# Mutations at the interface of a nanobody and a polyketide cyclase

The target is a polyketide cyclase from Hymenobacteraceae, or possibly one domain of it: MPTLEDSILIQAPPEELFWLSQDYTKRLDWDKYLRAAYLKHGIHKAGKGVEAYCESQKGIGMTVRYVSFNPPQQVAMEMTKGPWVFKKFSGSWRFKEVANGQTRVFFRYNFQAKAGAIGHLLMNPFLKWLLMTDIKNRLRYFKEAAEQQ

The starting binder is a nanobody (VHH) of 124 residues: EVQLLESGGGEVQPGGSLRLSCAASGFTVSESRMSWYRQAPGKQREWVSIIYRDGSTYYAESVKGRFTISRDNAKNTLYLQMSSLRAEDTAVYYCARRKNPPTPTTLVGTYRYWGQGTLVTVKP

Here is the predicted structure of the unmutated complex.
Amino acid sequence: MPTLEDSILIQAPPEELFWLSQDYTKRLDWDKYLRAAYLKHGIHKAGKGVEAYCESQKGIGMTVRYVSFNPPQQVAMEMTKGPWVFKKFSGSWRFKEVANGQTRVFFRYNFQAKAGAIGHLLMNPFLKWLLMTDIKNRLRYFKEAAEQQ
Amino acid sequence: EVQLLESGGGEVQPGGSLRLSCAASGFTVSESRMSWYRQAPGKQREWVSIIYRDGSTYYAESVKGRFTISRDNAKNTLYLQMSSLRAEDTAVYYCARRKNPPTPTTLVGTYRYWGQGTLVTVKP
Repeated sequence: MPTLEDSILIQAPPEELFWLSQDYTKRLDWDKYLRAAYLKHGIHKAGKGVEAYCESQKGIGMTVRYVSFNPPQQVAMEMTKGPWVFKKFSGSWRFKEVANGQTRVFFRYNFQAKAGAIGHLLMNPFLKWLLMTDIKNRLRYFKEAAEQQ
Repeated sequence: EVQLLESGGGEVQPGGSLRLSCAASGFTVSESRMSWYRQAPGKQREWVSIIYRDGSTYYAESVKGRFTISRDNAKNTLYLQMSSLRAEDTAVYYCARRKNPPTPTTLVGTYRYWGQGTLVTVKP
């Protein structure tokens, strides 16, 4: 099962970064990959079992549900509705303090394609490069929000 | 020259309230990310709260719902309103300014300026 992960070093405490990353009222201010992002069902605060909707600038939408919510170290969510090509899709944030006030932030995708031609696409180096570029860009956007704002 | 001066600490009974102040000079509080930290005897300094330039606030889980960070831009002063104080809140409290690095790759750490601290003691 393919796993894509990258990390970035951010000059802030991990608990601060955890709450910034999970604040949907600020998500569109920094995450230039998205054009829509909100918690569903009138819920205002992220937490285990909460659903969130995100939609890319290209109109690709995904609904996820938080399956773990462990401040300040880790949060994970799984796709409950999204692109038909995925049988499973999940994302996670991890926050590891490497020095006082300095945190390495990891973002990871895990996914399983539906049987058929999508498996060949996931082995394609261009597709892997494209998905890794998305992770790198989104981590950079998050770093800018945490360090510039 | 950047200077931060904390005040408002003291002794208080459990369940009591205090407001800490941090008078800033050499920069504009509203143009910086301002935070509170605390250090209990024998422990490492821990983050308590932050206010971002746009006014967004975040809190450590241990103080959420009991502490409120705020600022008064006219007085160039940062505040921490503490309520429902507990013995574990006993610490020296520091305000801190975090400044963006000049470039994203030039420095390993964030430039951070500290005050001298103000002692809060919650009696057992």

## The site

The site centers on a helical stretch of the target, where acidic E15 and E16 lie beside hydrophobic W19 and L20. Target loops contribute Q11, A12 and P13 before this helix, and D23 and K26 after it. The end of the target chain, A146 to Q149, completes the surface. The nanobody meets it with all three complementarity-determining regions (CDRs) and with framework residues W47 and E61.

All structures and binding changes described here are computed predictions, and none comes from a laboratory measurement. Numbering runs sequentially along each chain and follows no antibody scheme. Each variant is made from the working design, the best one up to that point, and is compared with it.

## CDR2 at target E16 and K26

The first variant combines Y52N in CDR2 with G109Q in CDR3. Binder Y52 hydrogen bonds to target E16 and rests against both E16 and Q149, while G109 has no stable contact. The pair likely disfavors complex formation and is not kept. The variant cannot be placed reliably on the target, so its contacts are unknown. Asparagine may be too short to stand in for tyrosine, although G109Q could also contribute.

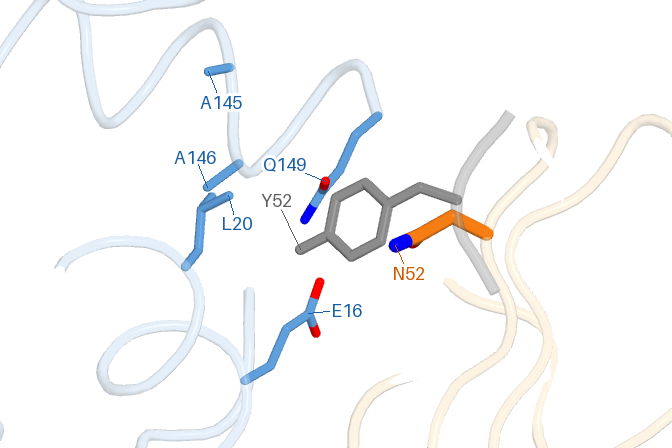
Y52N is shown with the old side chain in gray, the new one in orange, and target residues including E16, L20 and Q149 in blue. Each close-up shows one of several predicted models, with close polar atoms joined by dashes; a bond that most other predictions lack is treated as absent in the text.

Y52K alone replaces the same tyrosine, putting a positive charge at the position that contacts target E16 and Q149. The mutation is predicted to be unfavorable for binding, and Y52 stays. No dependable bound structure emerges. Lysine could in principle pair with E16, so the result suggests that an opposite charge cannot make up for the flat ring and the hydroxyl it holds in place.

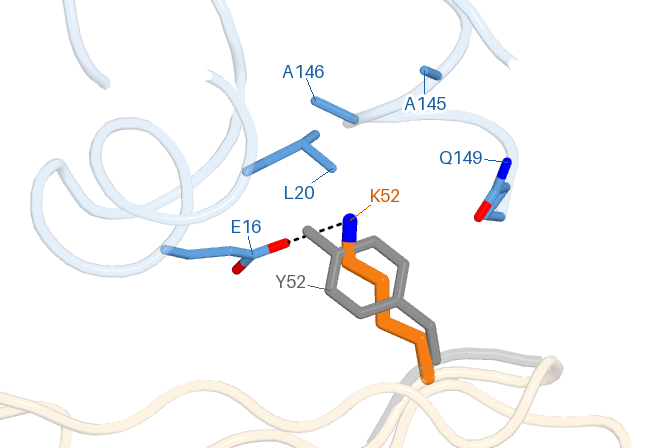
Y52K is shown among target E16, L20, A145, A146 and Q149.

S56E changes a CDR2 serine that hydrogen bonds to target K26. With this mutation, the nanobody is expected to bind less strongly, so the working design is unchanged. The position of the glutamate is uncertain. Although K26 offers a positive partner, it already pairs with binder D54, and a further acid may be repelled by both D54 and target D23.

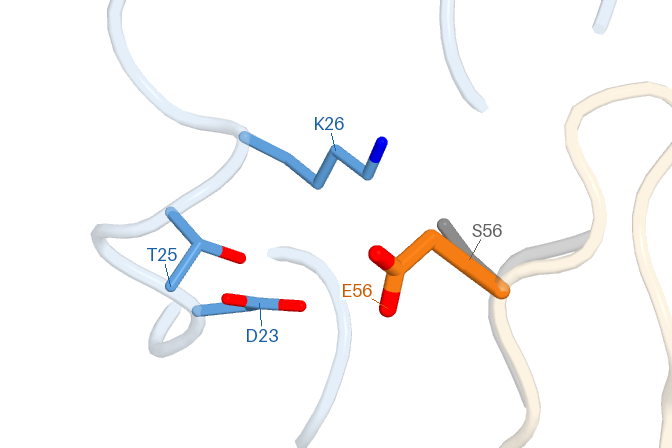
S56E is overlaid on the working design's pose, beside target D23, T25 and K26.

## The target's C-terminus and the W19 patch

The next variant pairs R33Q in CDR1 with D54H in CDR2. Binder R33 hydrogen bonds to the backbone of target A146 and E147 and lies against E147 and Q149. Binder D54 forms a salt bridge with target K26 and a hydrogen bond with Q149, though it also sits near the like charge of target D29. Relative to the working design, the pair weakens the predicted association and is dropped. The model settles on no clear binding mode. Each mutation removes a charge from a polar contact, and either could account for the loss.

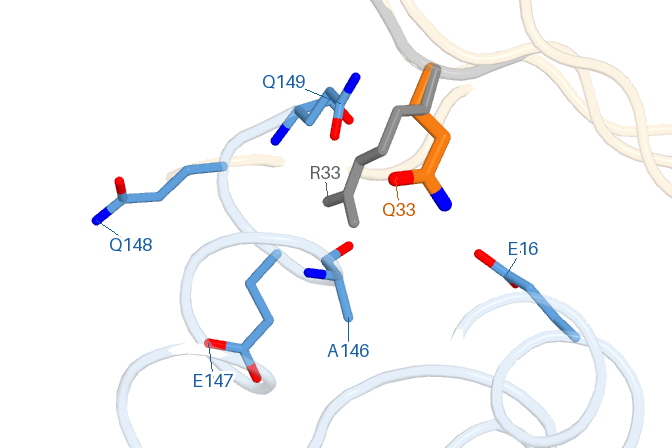
R33Q is superimposed on the working design's pose, with target E16 and A146 to Q149.

Y58E in CDR2 comes together with N100S in CDR3. Binder Y58 covers target W19, L20 and D23 and hydrogen bonds to D23, while binder N100 touches target Q148. These mutations likely disfavor complex formation, and the variant is set aside. Its contacts cannot be assigned. Glutamate would seem a poor match for a hydrophobic patch edged by an aspartate, but its effect is not separated from that of N100S.

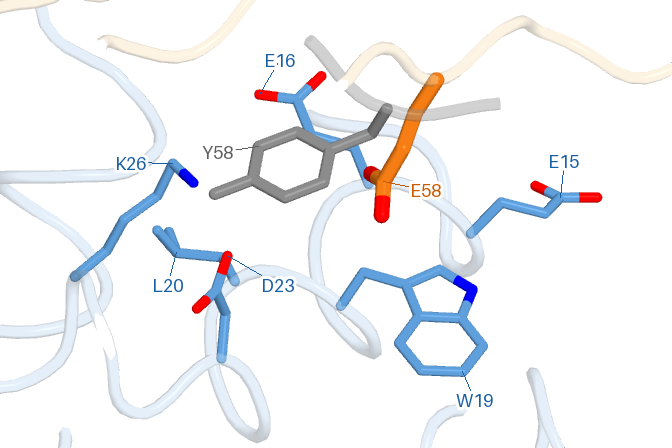
Y58E is shown with nearby target residues, including W19, L20 and D23.

R33D reverses the charge of the CDR1 residue that bonds to the backbone of target A146 and E147. It is computed to be unfavorable for binding and is not adopted. Although no trustworthy pose is available, the chemistry suggests a reason. Aspartate cannot donate hydrogen bonds to backbone carbonyls, and it would bring negative charge toward target E147.

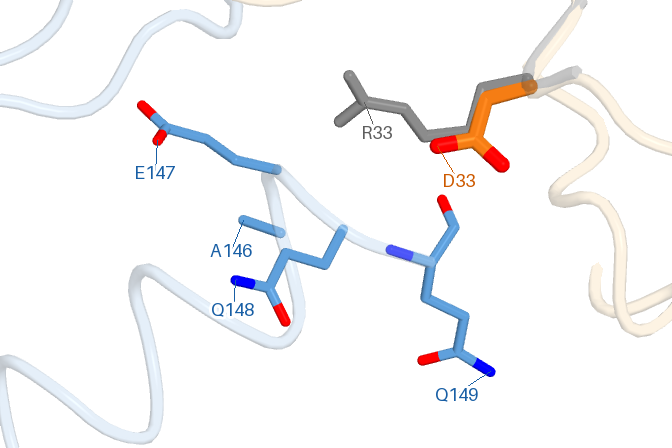
R33D is laid onto the working design's pose, next to target A146, E147, Q148 and Q149.

## CDR2 and CDR3 along the target helix

Y52L and R98Y together alter two partners of target E16. Binder Y52 hydrogen bonds to that glutamate, and R98 in CDR3 forms a salt bridge with it while touching target A12. A nanobody carrying both mutations is predicted to bind less strongly, so neither is kept. The bound arrangement is unresolved. Leucine has no hydroxyl and tyrosine has no positive charge, which plausibly leaves E16 short of polar partners.

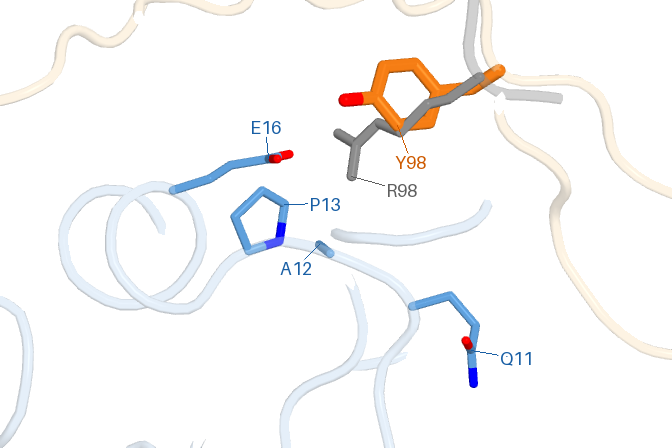
R98Y, from the variant that also carries Y52L, is overlaid on the working design's pose near target Q11, A12, P13 and E16.

Y58S with R98K removes the ring that lies on target W19 and L20 and exchanges the arginine at target E16 for another base. Compared with the working design, the combination weakens the modelled association and is discarded. No reliable contacts can be read from it. Serine probably leaves the hydrophobic patch uncovered, so this variant does not establish whether lysine could serve at binder position 98.

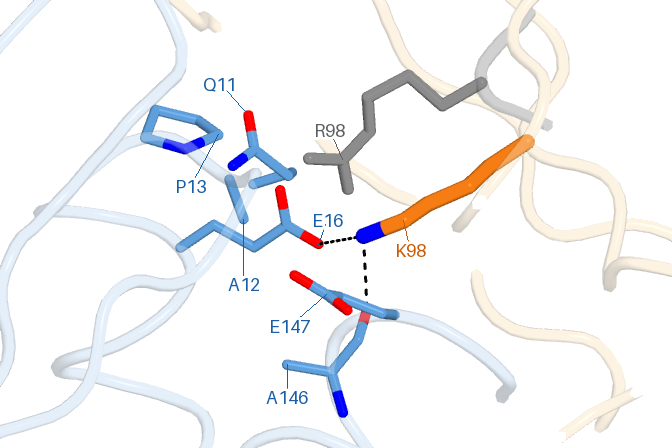
R98K is shown with target residues including A12, E16, A146 and E147.

Y52S and Y58V replace both CDR2 tyrosines, which hydrogen bond to target E16 and D23, respectively. The double mutation likely disfavors complex formation, and both tyrosines remain. The prediction gives no firm placement of the nanobody. Serine keeps a hydroxyl and valine some hydrophobic character, but presumably neither has the reach or surface area of the ring it replaces.

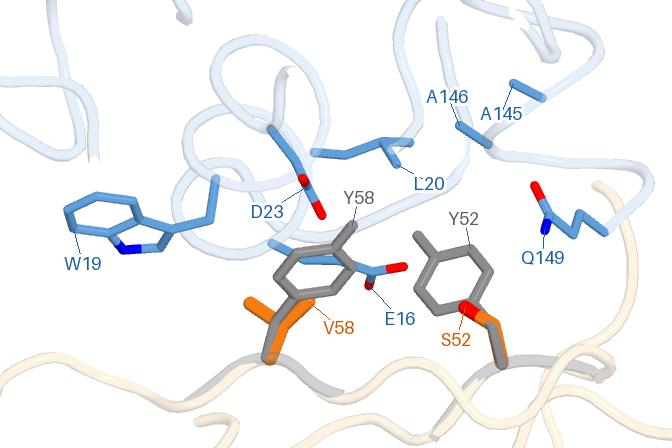
Y58V and Y52S are superimposed on the working design's pose, with target residues including E16, W19, L20 and D23.

R98Y on its own changes the arginine that contacts target A12 and E16, this time with binder Y52 intact. It is predicted to be unfavorable for binding, and R98 is retained. The geometry is again uncertain, but the mutation evidently carries a cost without Y52L. Loss of the salt bridge to E16 is the simplest explanation.

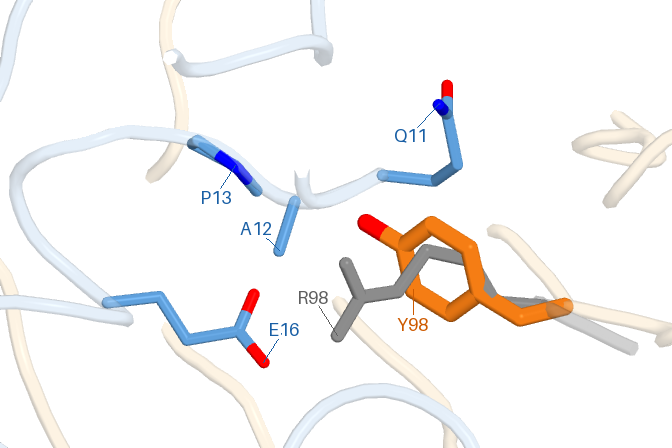
R98Y alone is laid onto the working design's pose, beside target Q11, A12, P13 and E16.

Y58R and N100I change the binder residues that meet the target's W19, L20 and D23 patch and its Q148, respectively. With these mutations, the nanobody is expected to bind less strongly, and the working design stands. The variant has no well-defined pose. Arginine might pair with D23 yet suit the hydrophobic neighbors less well than tyrosine does, and a contribution from N100I cannot be excluded.

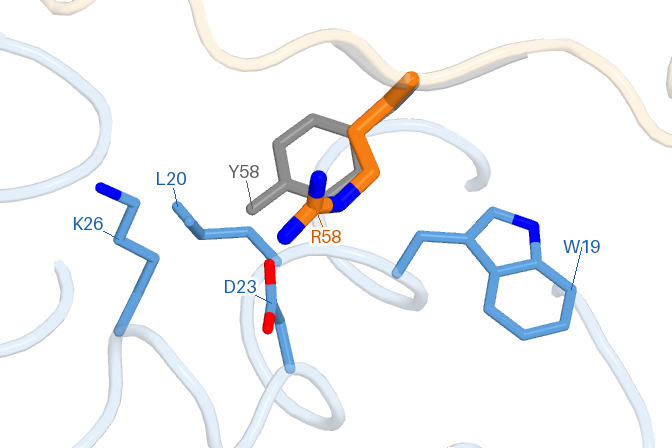
Y58R is overlaid on the working design's pose, with target W19, L20, D23 and K26.

## The polar rim at target K26 and the C-terminus

D54L and S56R replace the CDR2 residues that hold target K26 through a salt bridge and a hydrogen bond, respectively. Relative to the working design, they weaken the computed association and are not carried forward. Their contacts remain undetermined. The pair removes an acid and adds a base near a lysine, which could turn local attraction into repulsion.

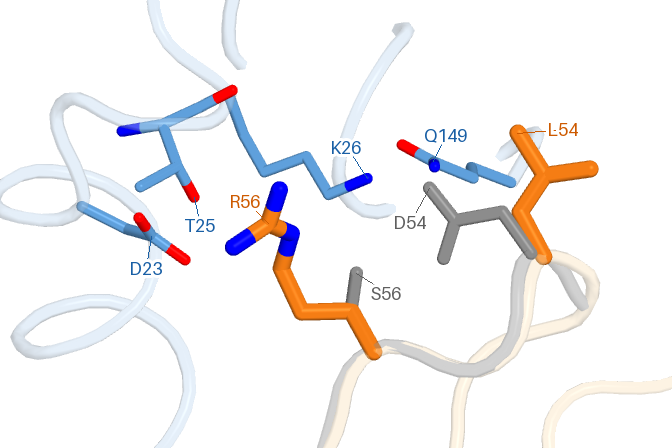
D54L and S56R are placed on the working design's pose, near target D23, T25, K26 and Q149.

R33K substitutes lysine for the CDR1 arginine that bonds to the backbone of target A146 and E147. The mutation likely favors complex formation, and this variant becomes the working design. Binder K33 hydrogen bonds to the A146 backbone and rests against target Q149, without the former contacts to E147. Unlike glutamine or aspartate, lysine preserves a positively charged donor, which appears to suit the carbonyls at the end of this target helix. The contacts do not explain its advantage over arginine.

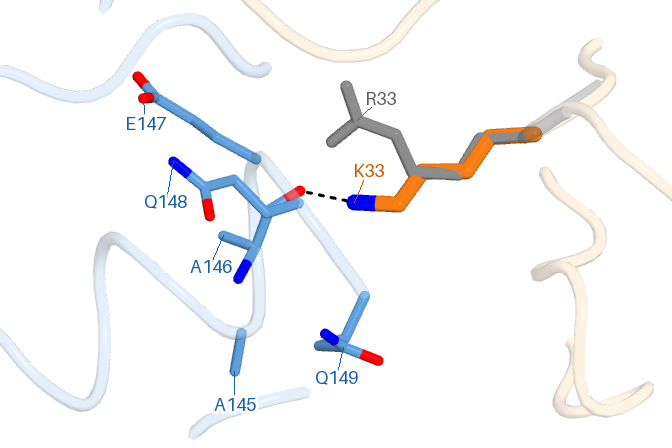
R33K is shown against target residues A145 to Q149.

## Central packing and the CDR2 and CDR3 edges

I50N puts a polar amide in place of the CDR2 isoleucine that lies against target E16. It is predicted to be strongly unfavorable for binding, so I50 stays. No credible complex is obtained. The isoleucine may support the nonpolar stem of the glutamate, or help shape the binder surface around it, in a way that asparagine cannot.

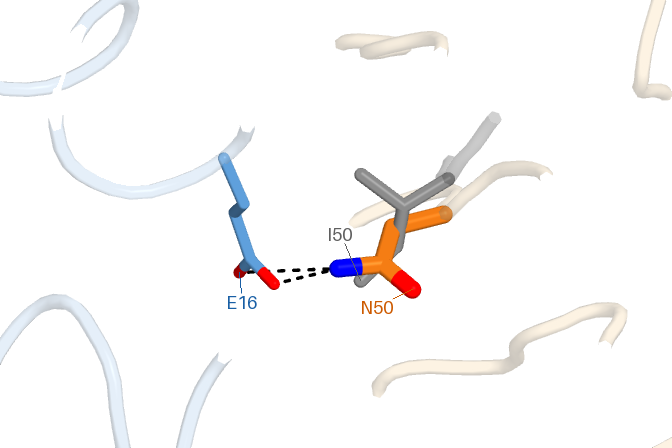
I50N is shown beside target E16.

K99S and N100S change adjacent CDR3 residues. In the working design, binder K99 has no persistent target contact, and binder N100 only grazes target E147 and Q148. With both serines, the nanobody is predicted to bind much more strongly, and both join R33K in the working design.

S99 still has no stable contact, while S100 lies against target Q149. Elsewhere, binder K33 gains a hydrogen bond to the backbone of target A145, and the backbone of binder framework residue R45 gains one to the target's own N100. Binder Y52 loses its contact with Q149. The smaller side chains may let the nanobody settle more favorably around the target's C-terminus. Neither mutation can be credited alone, and the earlier result with N100S may reflect the accompanying Y58E.

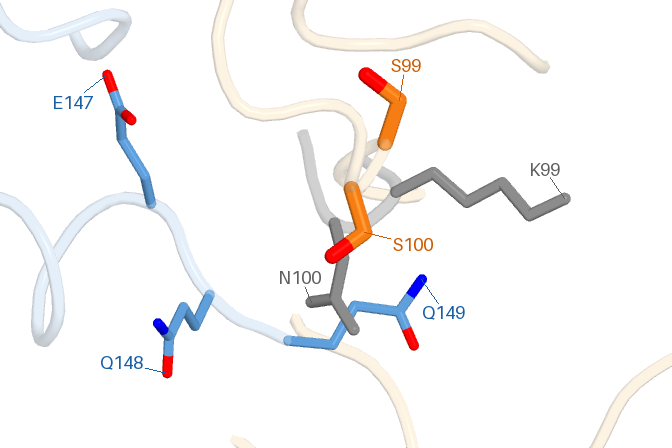
N100S and K99S are shown with target E147, Q148 and Q149.

S56T in CDR2 is combined with L107S in CDR3. Binder S56 now makes only glancing contact with target K26, while binder L107 touches target G101 and shares a backbone-to-backbone hydrogen bond with target N100. Relative to the working design, the pair strengthens the predicted association, and both mutations are kept.

T56 sits against K26, S107 has no lasting target contact, and binder S32 gains a hydrogen bond to target Q149. Threonine's extra methyl group may improve packing against the lysine without the length or charge of glutamate or arginine. The lost contacts at position 107 offer no explanation for a gain, and the two effects are not separated.

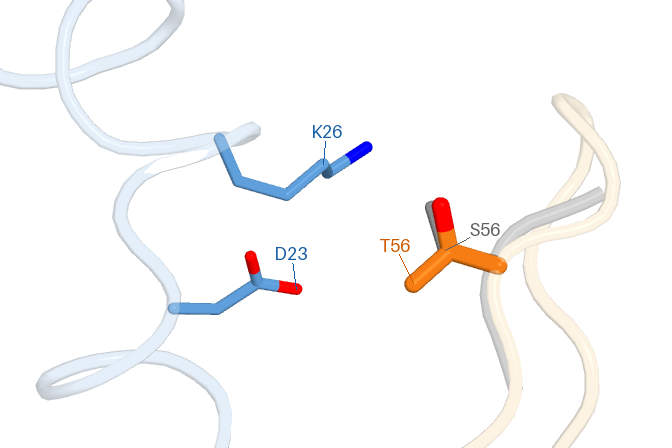
S56T is shown next to target D23 and K26.

## The complete interface

The best design carries R33K, S56T, K99S, N100S and L107S: EVQLLESGGGEVQPGGSLRLSCAASGFTVSESKMSWYRQAPGKQREWVSIIYRDGTTYYAESVKGRFTISRDNAKNTLYLQMSSLRAEDTAVYYCARRSSPPTPTTSVGTYRYWGQGTLVTVKP

Its interface is modelled with confidence, and its predicted binding is far better than that of the starting nanobody.

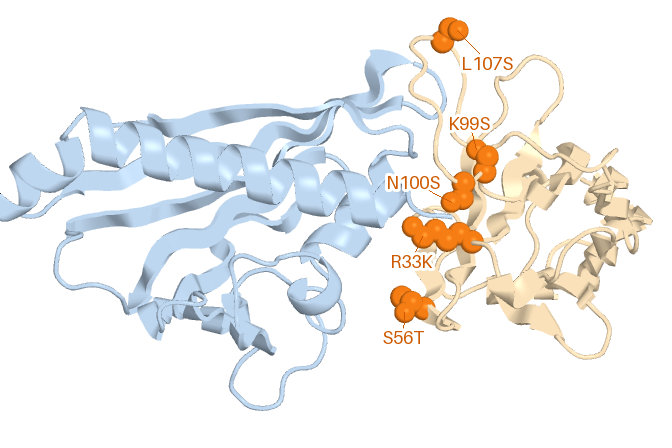
The whole final complex is shown with the target in pale blue, the binder in pale orange, and the side chains that differ from the start as orange spheres.

The predictions favor a binder that surrounds target E16 with a hydrophobic side chain at position 50, a tyrosine at 52 and an arginine at 98. Single mutations support each of these choices. They also appear to favor tyrosine at 58, covering target W19 and L20 and bonding to D23, and aspartate at 54, paired with target K26, although these positions change only in double mutants. Framework W47 and E61 add contacts around target E15, but their importance is untested.

At the target's C-terminus, the predictions favor a positively charged hydrogen bond donor at binder position 33, with lysine ahead of arginine. Around the edges they favor small, neutral, polar side chains, on evidence from pairs: serines at 99 and 100, and threonine at 56 with serine at 107. They argue against removing the CDR2 rings, placing a polar amide at 50, giving up the salt bridge at 98, or putting an acid at 33 or 56. A nearby opposite charge on the target is not sufficient reason to introduce a charged residue, since Y52K and S56E both lower predicted binding.